# Reading a nanobody interface on a DUF2963 protein

The target is a DUF2963 domain-containing protein from Candidatus Phytoplasma solani, or possibly one domain of it: MIEKEIFYLNKEKNKIDYIKEYDKETQKLFKIFYYCFDGKTIMFINEYDEETQMLIKETNYYFMKEKIHYISKYEYNKKLCINVKIKDIFFLLDGKTINYIKEYDKEEQRLIRYIKYYTNGQIECIQEYLTPETTCFPNTEPQILIKETFYRDDGKTIHLIKEYDKGDRGKDTLIKIIDEKVCCQCLLKYS

The starting binder is a 119-residue nanobody: QVQLVESGGGLVQAGGSLRLSCTASGRTSSILLMAWFRQAPGKEREFLATVYWPDGSTYYMDSVKGRFTISRDKGKNTVYLQMDSLKPEDTAVYYCTAVSGGYERELYWGQGTQVTVSS

The two are predicted to dock like this:
């Protein structure tokens, strides 16, 4: 059962500022709807873990539209005593078709994967980044791209794979290209 | 915390133009949008226009659409309000605001700048 508390922008109470929702049994806040300054269009929604009272999900809408722009997901990291972002899901203008997804390492809050989609909903590209477990200085190092996988628009056929070596600071080197139709032999001439 | 400083207010004759500026400082990385409001004597604060910080998209209330233009310079953390074809009815204190995200929405207000339009 849900209890609502509505806050207004004006004395006439016809322009909504935000709405808080509570679990009626636990009396814990679990959701807040924030409205745009027009008093009727949702700007974003925050959701909270009832037990920890930490932010776990944010739904953002395209500006002044009733279409989802992105969803951010958070998980509590007990070692750091903070919620950390683990995932962003970005949508196309229809508010339904996924455009891309970003995934983050829970321990260090570093980007570890980026997944781009074709407009038909199939995977277009996956980028993979160096994870904190494989670095000596996880929070002070730039995020290092180590692999890109490109798919054809059927979302199944790999068209191209690029692999990168972590070079000396800022000098990452492309080390391998695999193309289903084109040999990567032109890169071997550098050795 | 975010601090907002407005400038550019003053006295102008009807039909004239004025440009307001508002610069944000402090913890500005979480700003989602900035907006302009005004408050005329004896009236409630009125929302005028807003700019979405990530992509610069704008929204205007009908009362100012076509006469006022909101814009931003992301590098300077500054929002502008270009006010053209000013009318005596536009006389008010103009306020800059910023919305930031986080655990809960944070809403910040500037001190206000007076705009007076003489007939």

The site is a stretch of strands and adjoining loops with aromatic, polar and charged side chains. Numbering is sequential along each chain, without an antibody scheme. All structures and binding outcomes here are predictions, unsupported by affinity measurements.

Each candidate is made from the baseline, the best design so far, and compared with it. Changes always refer to the binder.

## CDR3 and the target's strands

The first candidate combines L33V in CDR1, T50D in CDR2 and Y103F in CDR3. Leu33 touches target Phe37 and Met43, and Thr50 touches target Phe63. Tyr103 lies against target Tyr48 and Met54 and hydrogen-bonds with target Asn46, Tyr48 and Gln53. Computed binding goes down sharply, and no reliable pose emerges. A carboxylate beside a phenyl ring may be costly, but the three effects cannot be separated.

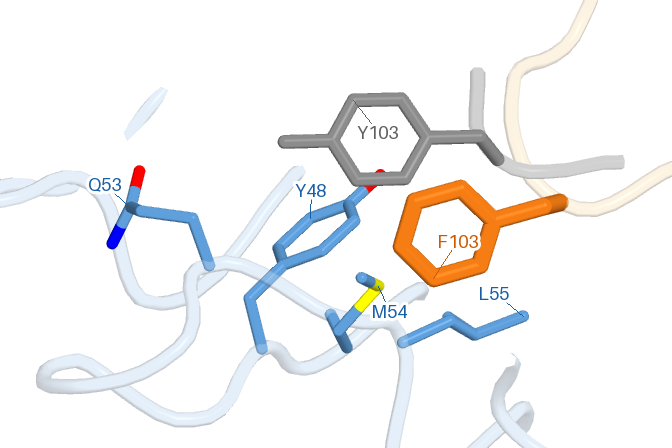
Y103F laid onto the earlier pose near target Tyr48, Gln53, Met54 and Leu55, with the old side chain gray, the new one orange and target residues blue. Throughout, dashed lines are the polar contacts of just the one model drawn; the text follows the consensus of the predictions, so the two can differ.

Next come E104V and R105F. Glu104 only grazes the target. Arg105 forms a salt bridge with target Asp17, rests on target Tyr34 and Phe44, and bonds to that tyrosine through its backbone. The pair is predicted to be strongly deleterious, leaving the binder's placement uncertain. Phenylalanine cannot replace the salt bridge, which plausibly contributes.

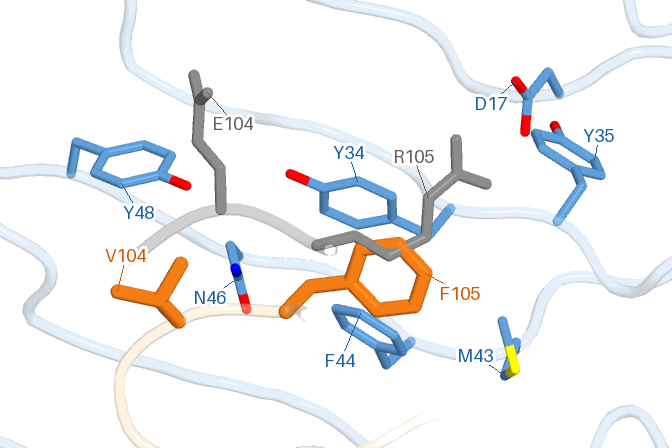
R105F and E104V with target Asp17, Tyr34, Phe44 and nearby residues.

Another candidate carries Y59F, G102D and R105I. In CDR2, Tyr59 touches target Phe63 and Met64. The Gly102 backbone bonds to target Asn46, and Arg105 pairs with target Asp17. The calculation disfavors this set. In a different pose, Phe59 keeps only target Met64, Asp102 meets target Tyr100, and Ile105 brushes target His69. Losing the original CDR3 contacts may let the binder settle elsewhere.

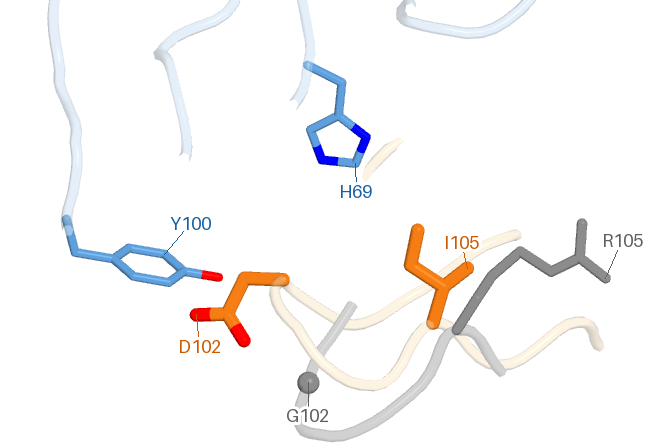
R105I and G102D near target His69 and Tyr100, with the old binder laid onto the new pose.

Y59M and E104W replace the tyrosine beside target Phe63 and Met64 and the loosely engaged glutamate. This candidate is predicted to bind better and becomes the baseline. Met59 keeps both neighbors and adds target Asp38, while Trp104 covers target Leu29 and Ile32. Binder Tyr52 gains a hydrogen bond to target His69, and framework Glu44 loses one. Extra nonpolar burial is a reasonable explanation.

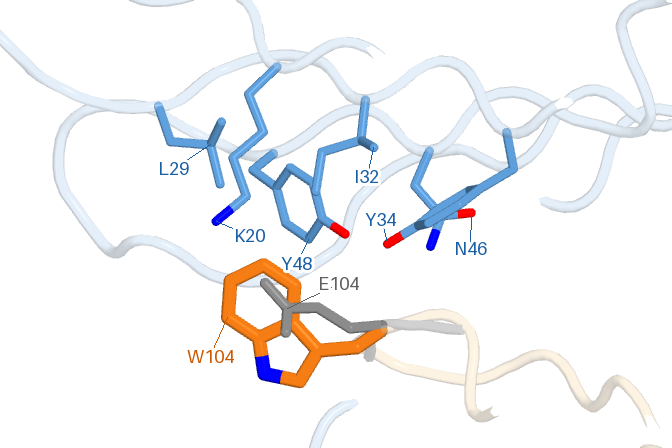
E104W among target Lys20, Leu29, Ile32 and Tyr34.

Now consider Y103L with R105V. Tyr103 sits against target Tyr48 and the Gln53 to Leu55 loop, and Arg105 still reaches target Asp17. By the model, the candidate is much less likely to bind, and it has no dependable pose. Neither aliphatic side chain can make the polar contacts of the one it replaces, a possible cause.

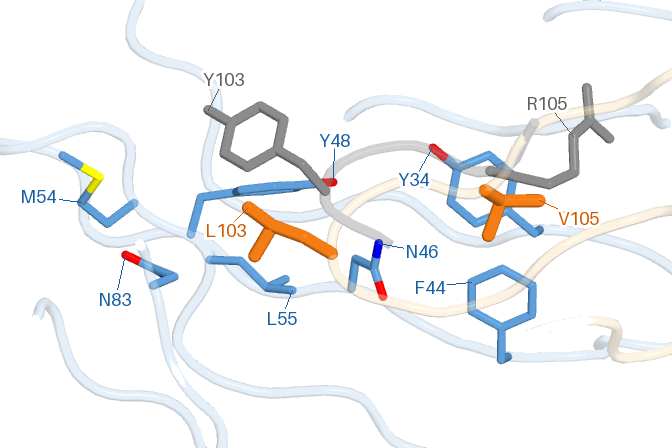
Y103L and R105V laid onto the earlier pose beside target Tyr34, Phe44, Tyr48 and Met54.

G102P and Y103H alter two residues whose backbones bond to target Asn46 and, for Tyr103, target Tyr48. Computed binding goes down. Pro102 touches target Phe44 and Tyr70, and His103 bonds to target Glu58 and Tyr74 instead. Proline restricts the backbone and has no amide hydrogen, so it may disturb how the loop meets the strand.

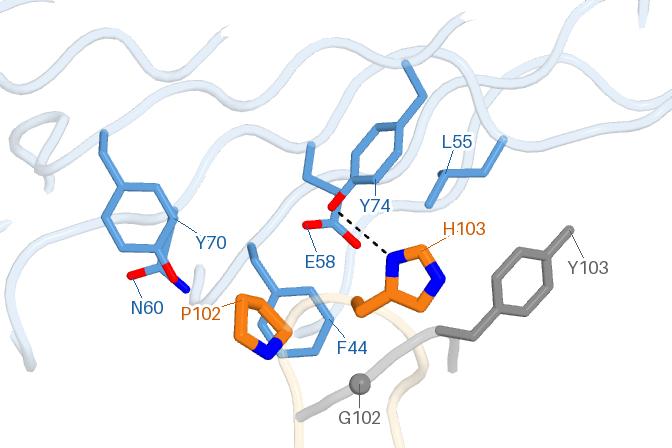
Y103H and G102P near target Phe44, Leu55, Glu58 and Tyr74, with the old binder laid onto the new pose.

## CDR2 and CDR3 across the site

The next candidate has P54V, G101N and W104E. Pro54 in CDR2 has no stable contact, Gly101 skims target Phe44, and Trp104 covers target Leu29 and Ile32. The set is predicted to be beneficial, and all three changes enter the baseline.

Val54 lies against target Tyr70 and Phe90. Asn101 rests on target Phe44 and hydrogen-bonds to target Asn46 and Glu58, while the restored Glu104 now forms a salt bridge with target Lys20. Binder Asp55 gains a bond to target His69, and binder Leu33 trades target Phe37 and Met43 for Phe63. Two previously idle positions now match their surroundings, which probably helps, though the credit is shared.

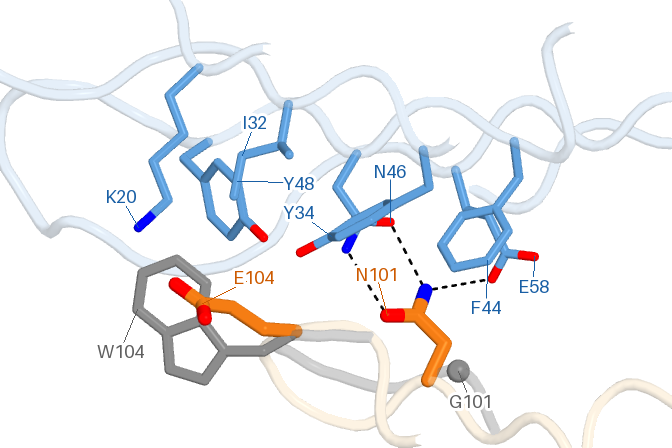
W104E and G101N with target Lys20, Ile32, Phe44, Asn46 and Glu58.

S57T and M59Y both lie in CDR2, where Ser57 hardly reaches target His69 and Met59 touches target Phe63 and Met64. The calculation favors the pair, giving a new baseline. Thr57 contacts target Tyr62 and His69, and Tyr59 keeps the methionine's partners. Threonine's extra methyl group may fill a gap, although it is not tested alone.

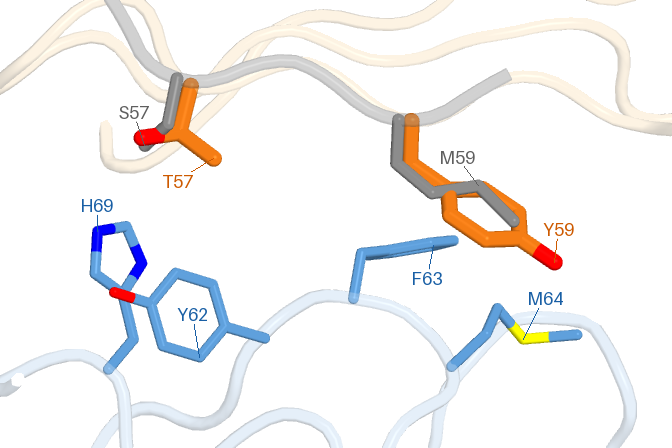
M59Y and S57T beside target Tyr62, Phe63, Met64 and His69.

N101R and R105Y replace the asparagine bonded to target Asn46 and Glu58 and the arginine paired with target Asp17. Predicted binding is far worse. Arg101 gains a salt bridge to target Glu58 but loses the Asn46 bond and approaches the like charge of target Lys85. Tyr105 still touches target Tyr34 and Phe44, without the salt bridge. Aromatic contact alone appears not to make up for the polar losses.

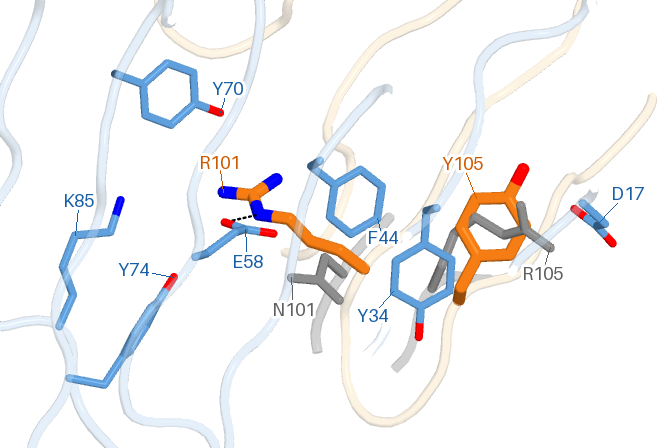
R105Y and N101R with target Asp17, Tyr34, Phe44, Glu58 and Lys85.

Take Y52R with E104R. Tyr52 nestles among target Phe63, His69 and Tyr70 and bonds to the backbone of target Tyr61. Glu104 pairs with target Lys20. The calculation strongly disfavors the candidate and finds no trustworthy pose. In the baseline's arrangement, one arginine would face a lysine and the other would replace a ring in an aromatic cluster. Either could hurt.

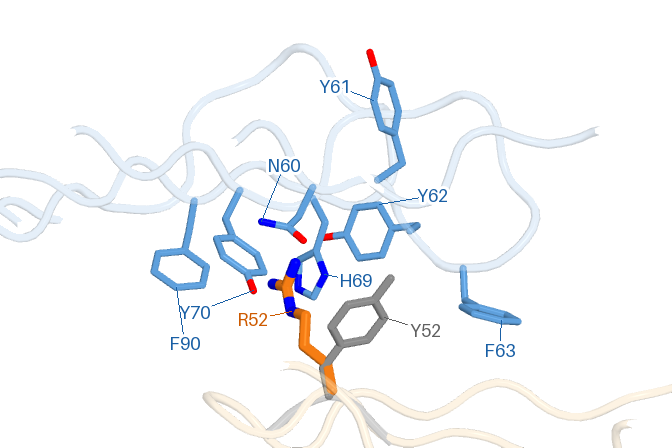
Y52R laid onto the earlier pose among target Tyr61, Phe63, His69 and Tyr70.

V54A trims the side chain against target Tyr70 and Phe90, and N101K replaces the amide bonded to target Asn46 and Glu58. Together they are predicted to be deleterious. Ala54 makes no lasting contact, and neighboring Tyr52 and Asp55 let go of target His69. Lys101 pairs with target Glu58 and bonds to target Tyr70, but not Asn46. The new salt bridge seemingly fails to offset these losses.

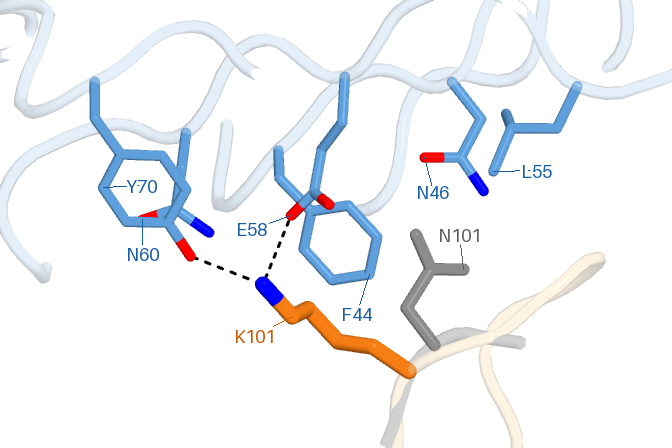
N101K with target Phe44, Asn46, Glu58 and Tyr70.

N101I and Y103I put isoleucine at two positions that both hydrogen-bond to target Asn46, among other partners. Computed binding falls steeply. Ile101 touches target Phe44 and Glu58 without hydrogen bonds, and Ile103 keeps only a backbone bond to target Tyr48. This strip of the target probably needs polar partners as well as cover.

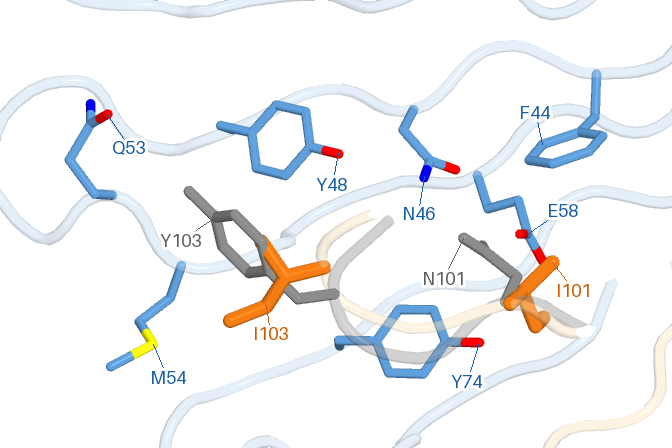
Y103I and N101I near target Phe44, Asn46, Tyr48, Gln53 and Glu58.

## Contacts in the three CDRs

Y59M returns, this time with Y103Q. Tyr59 touches target Phe63 and Met64, and Tyr103 bonds to target Asn46, Tyr48 and Gln53. The pair is predicted to be neutral, so the baseline stays. Met59 contacts target Phe63 and Lys65. Gln103 preserves all three hydrogen bonds and touches target Met54, suggesting that this bonding pattern matters more than the ring.

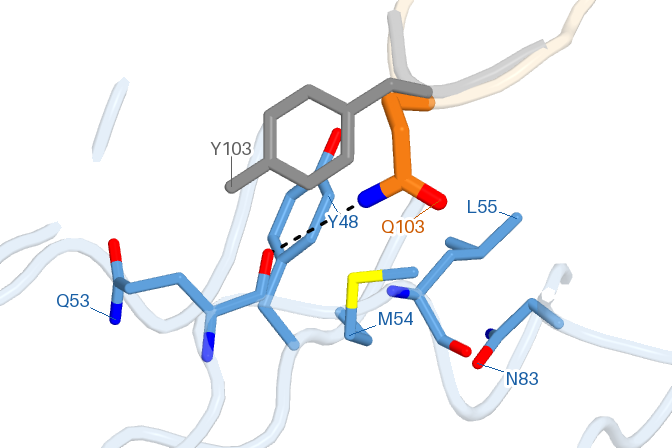
Y103Q beside target Tyr48, Gln53, Met54 and Leu55.

L32I changes a CDR1 residue resting on target Phe44, and Y59F removes the hydroxyl from the ring beside target Phe63 and Met64. Computed binding is essentially unchanged, and neither is adopted. Both new residues keep the same partners, so similar nonpolar shapes appear sufficient here.

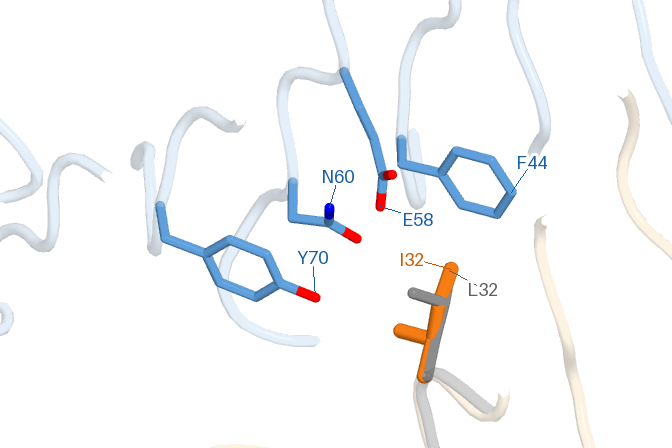
L32I with target Phe44, Glu58, Asn60 and Tyr70.

Another set is D55N, V99K and N101L. Asp55 bonds to target His69, Val99 lightly contacts target Phe37, Met43 and Phe44, and Asn101 bonds to target Asn46 and Glu58. The model makes this candidate much less likely to bind. The pose shifts, with Lys99 reaching target Asp17 and the backbone of target Tyr35. Asn55 disengages, Leu101 keeps only target Phe44, and binder Thr50 and Tyr52 lose contacts. The gains at 99 apparently cannot repay losses across two loops.

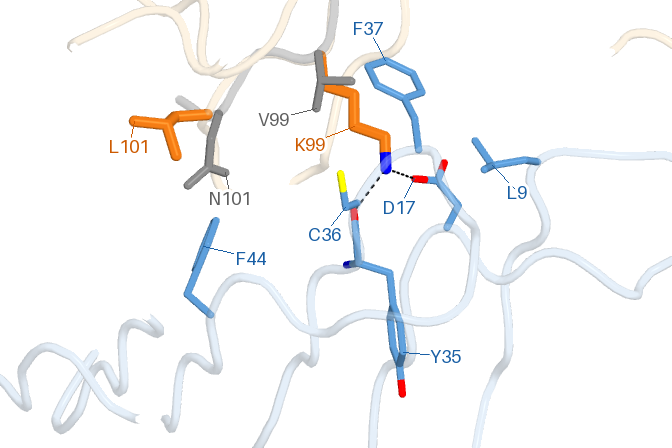
V99K and N101L near target Asp17, Tyr35, Phe37 and Phe44, with the old binder laid onto the new pose.

## What this target wants from a binder

The best design carries P54V, S57T and G101N, with positions 59 and 104 back at their starting residues. It is predicted to bind far better than the starting nanobody, and its interface is modelled with confidence.

Its sequence is: QVQLVESGGGLVQAGGSLRLSCTASGRTSSILLMAWFRQAPGKEREFLATVYWVDGTTYYMDSVKGRFTISRDKGKNTVYLQMDSLKPEDTAVYYCTAVSNGYERELYWGQGTQVTVSS

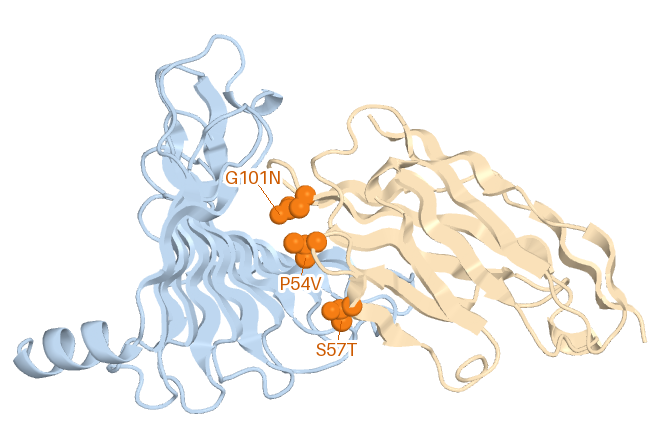
The final complex, with the target pale blue, the binder pale orange and side chains that differ from the start as orange spheres.

In CDR3, the predictions favor a mainly polar fit: Asn101 bonding to target Asn46 and Glu58, Glu104 facing target Lys20, and Arg105 reaching target Asp17 across Tyr34 and Phe44. Gly102 and either tyrosine or glutamine at 103 are compatible with the backbone bonds along the target strand.

In CDR2, they favor covering the target's aromatic residues. Binder Thr50, Tyr52 and a tyrosine or phenylalanine at 59 surround target Phe63. Val54 meets target Tyr70 and Phe90, while Asp55 and Thr57 engage target His69. Binder Leu32, Leu33, Phe37 and Phe47 add nonpolar support.

The predictions disfavor candidates that replace Arg105, put basic or aliphatic residues at 101 or aliphatic ones at 103, or introduce charge at 50 or 52. Because every change is tested alongside others, these preferences remain inferences.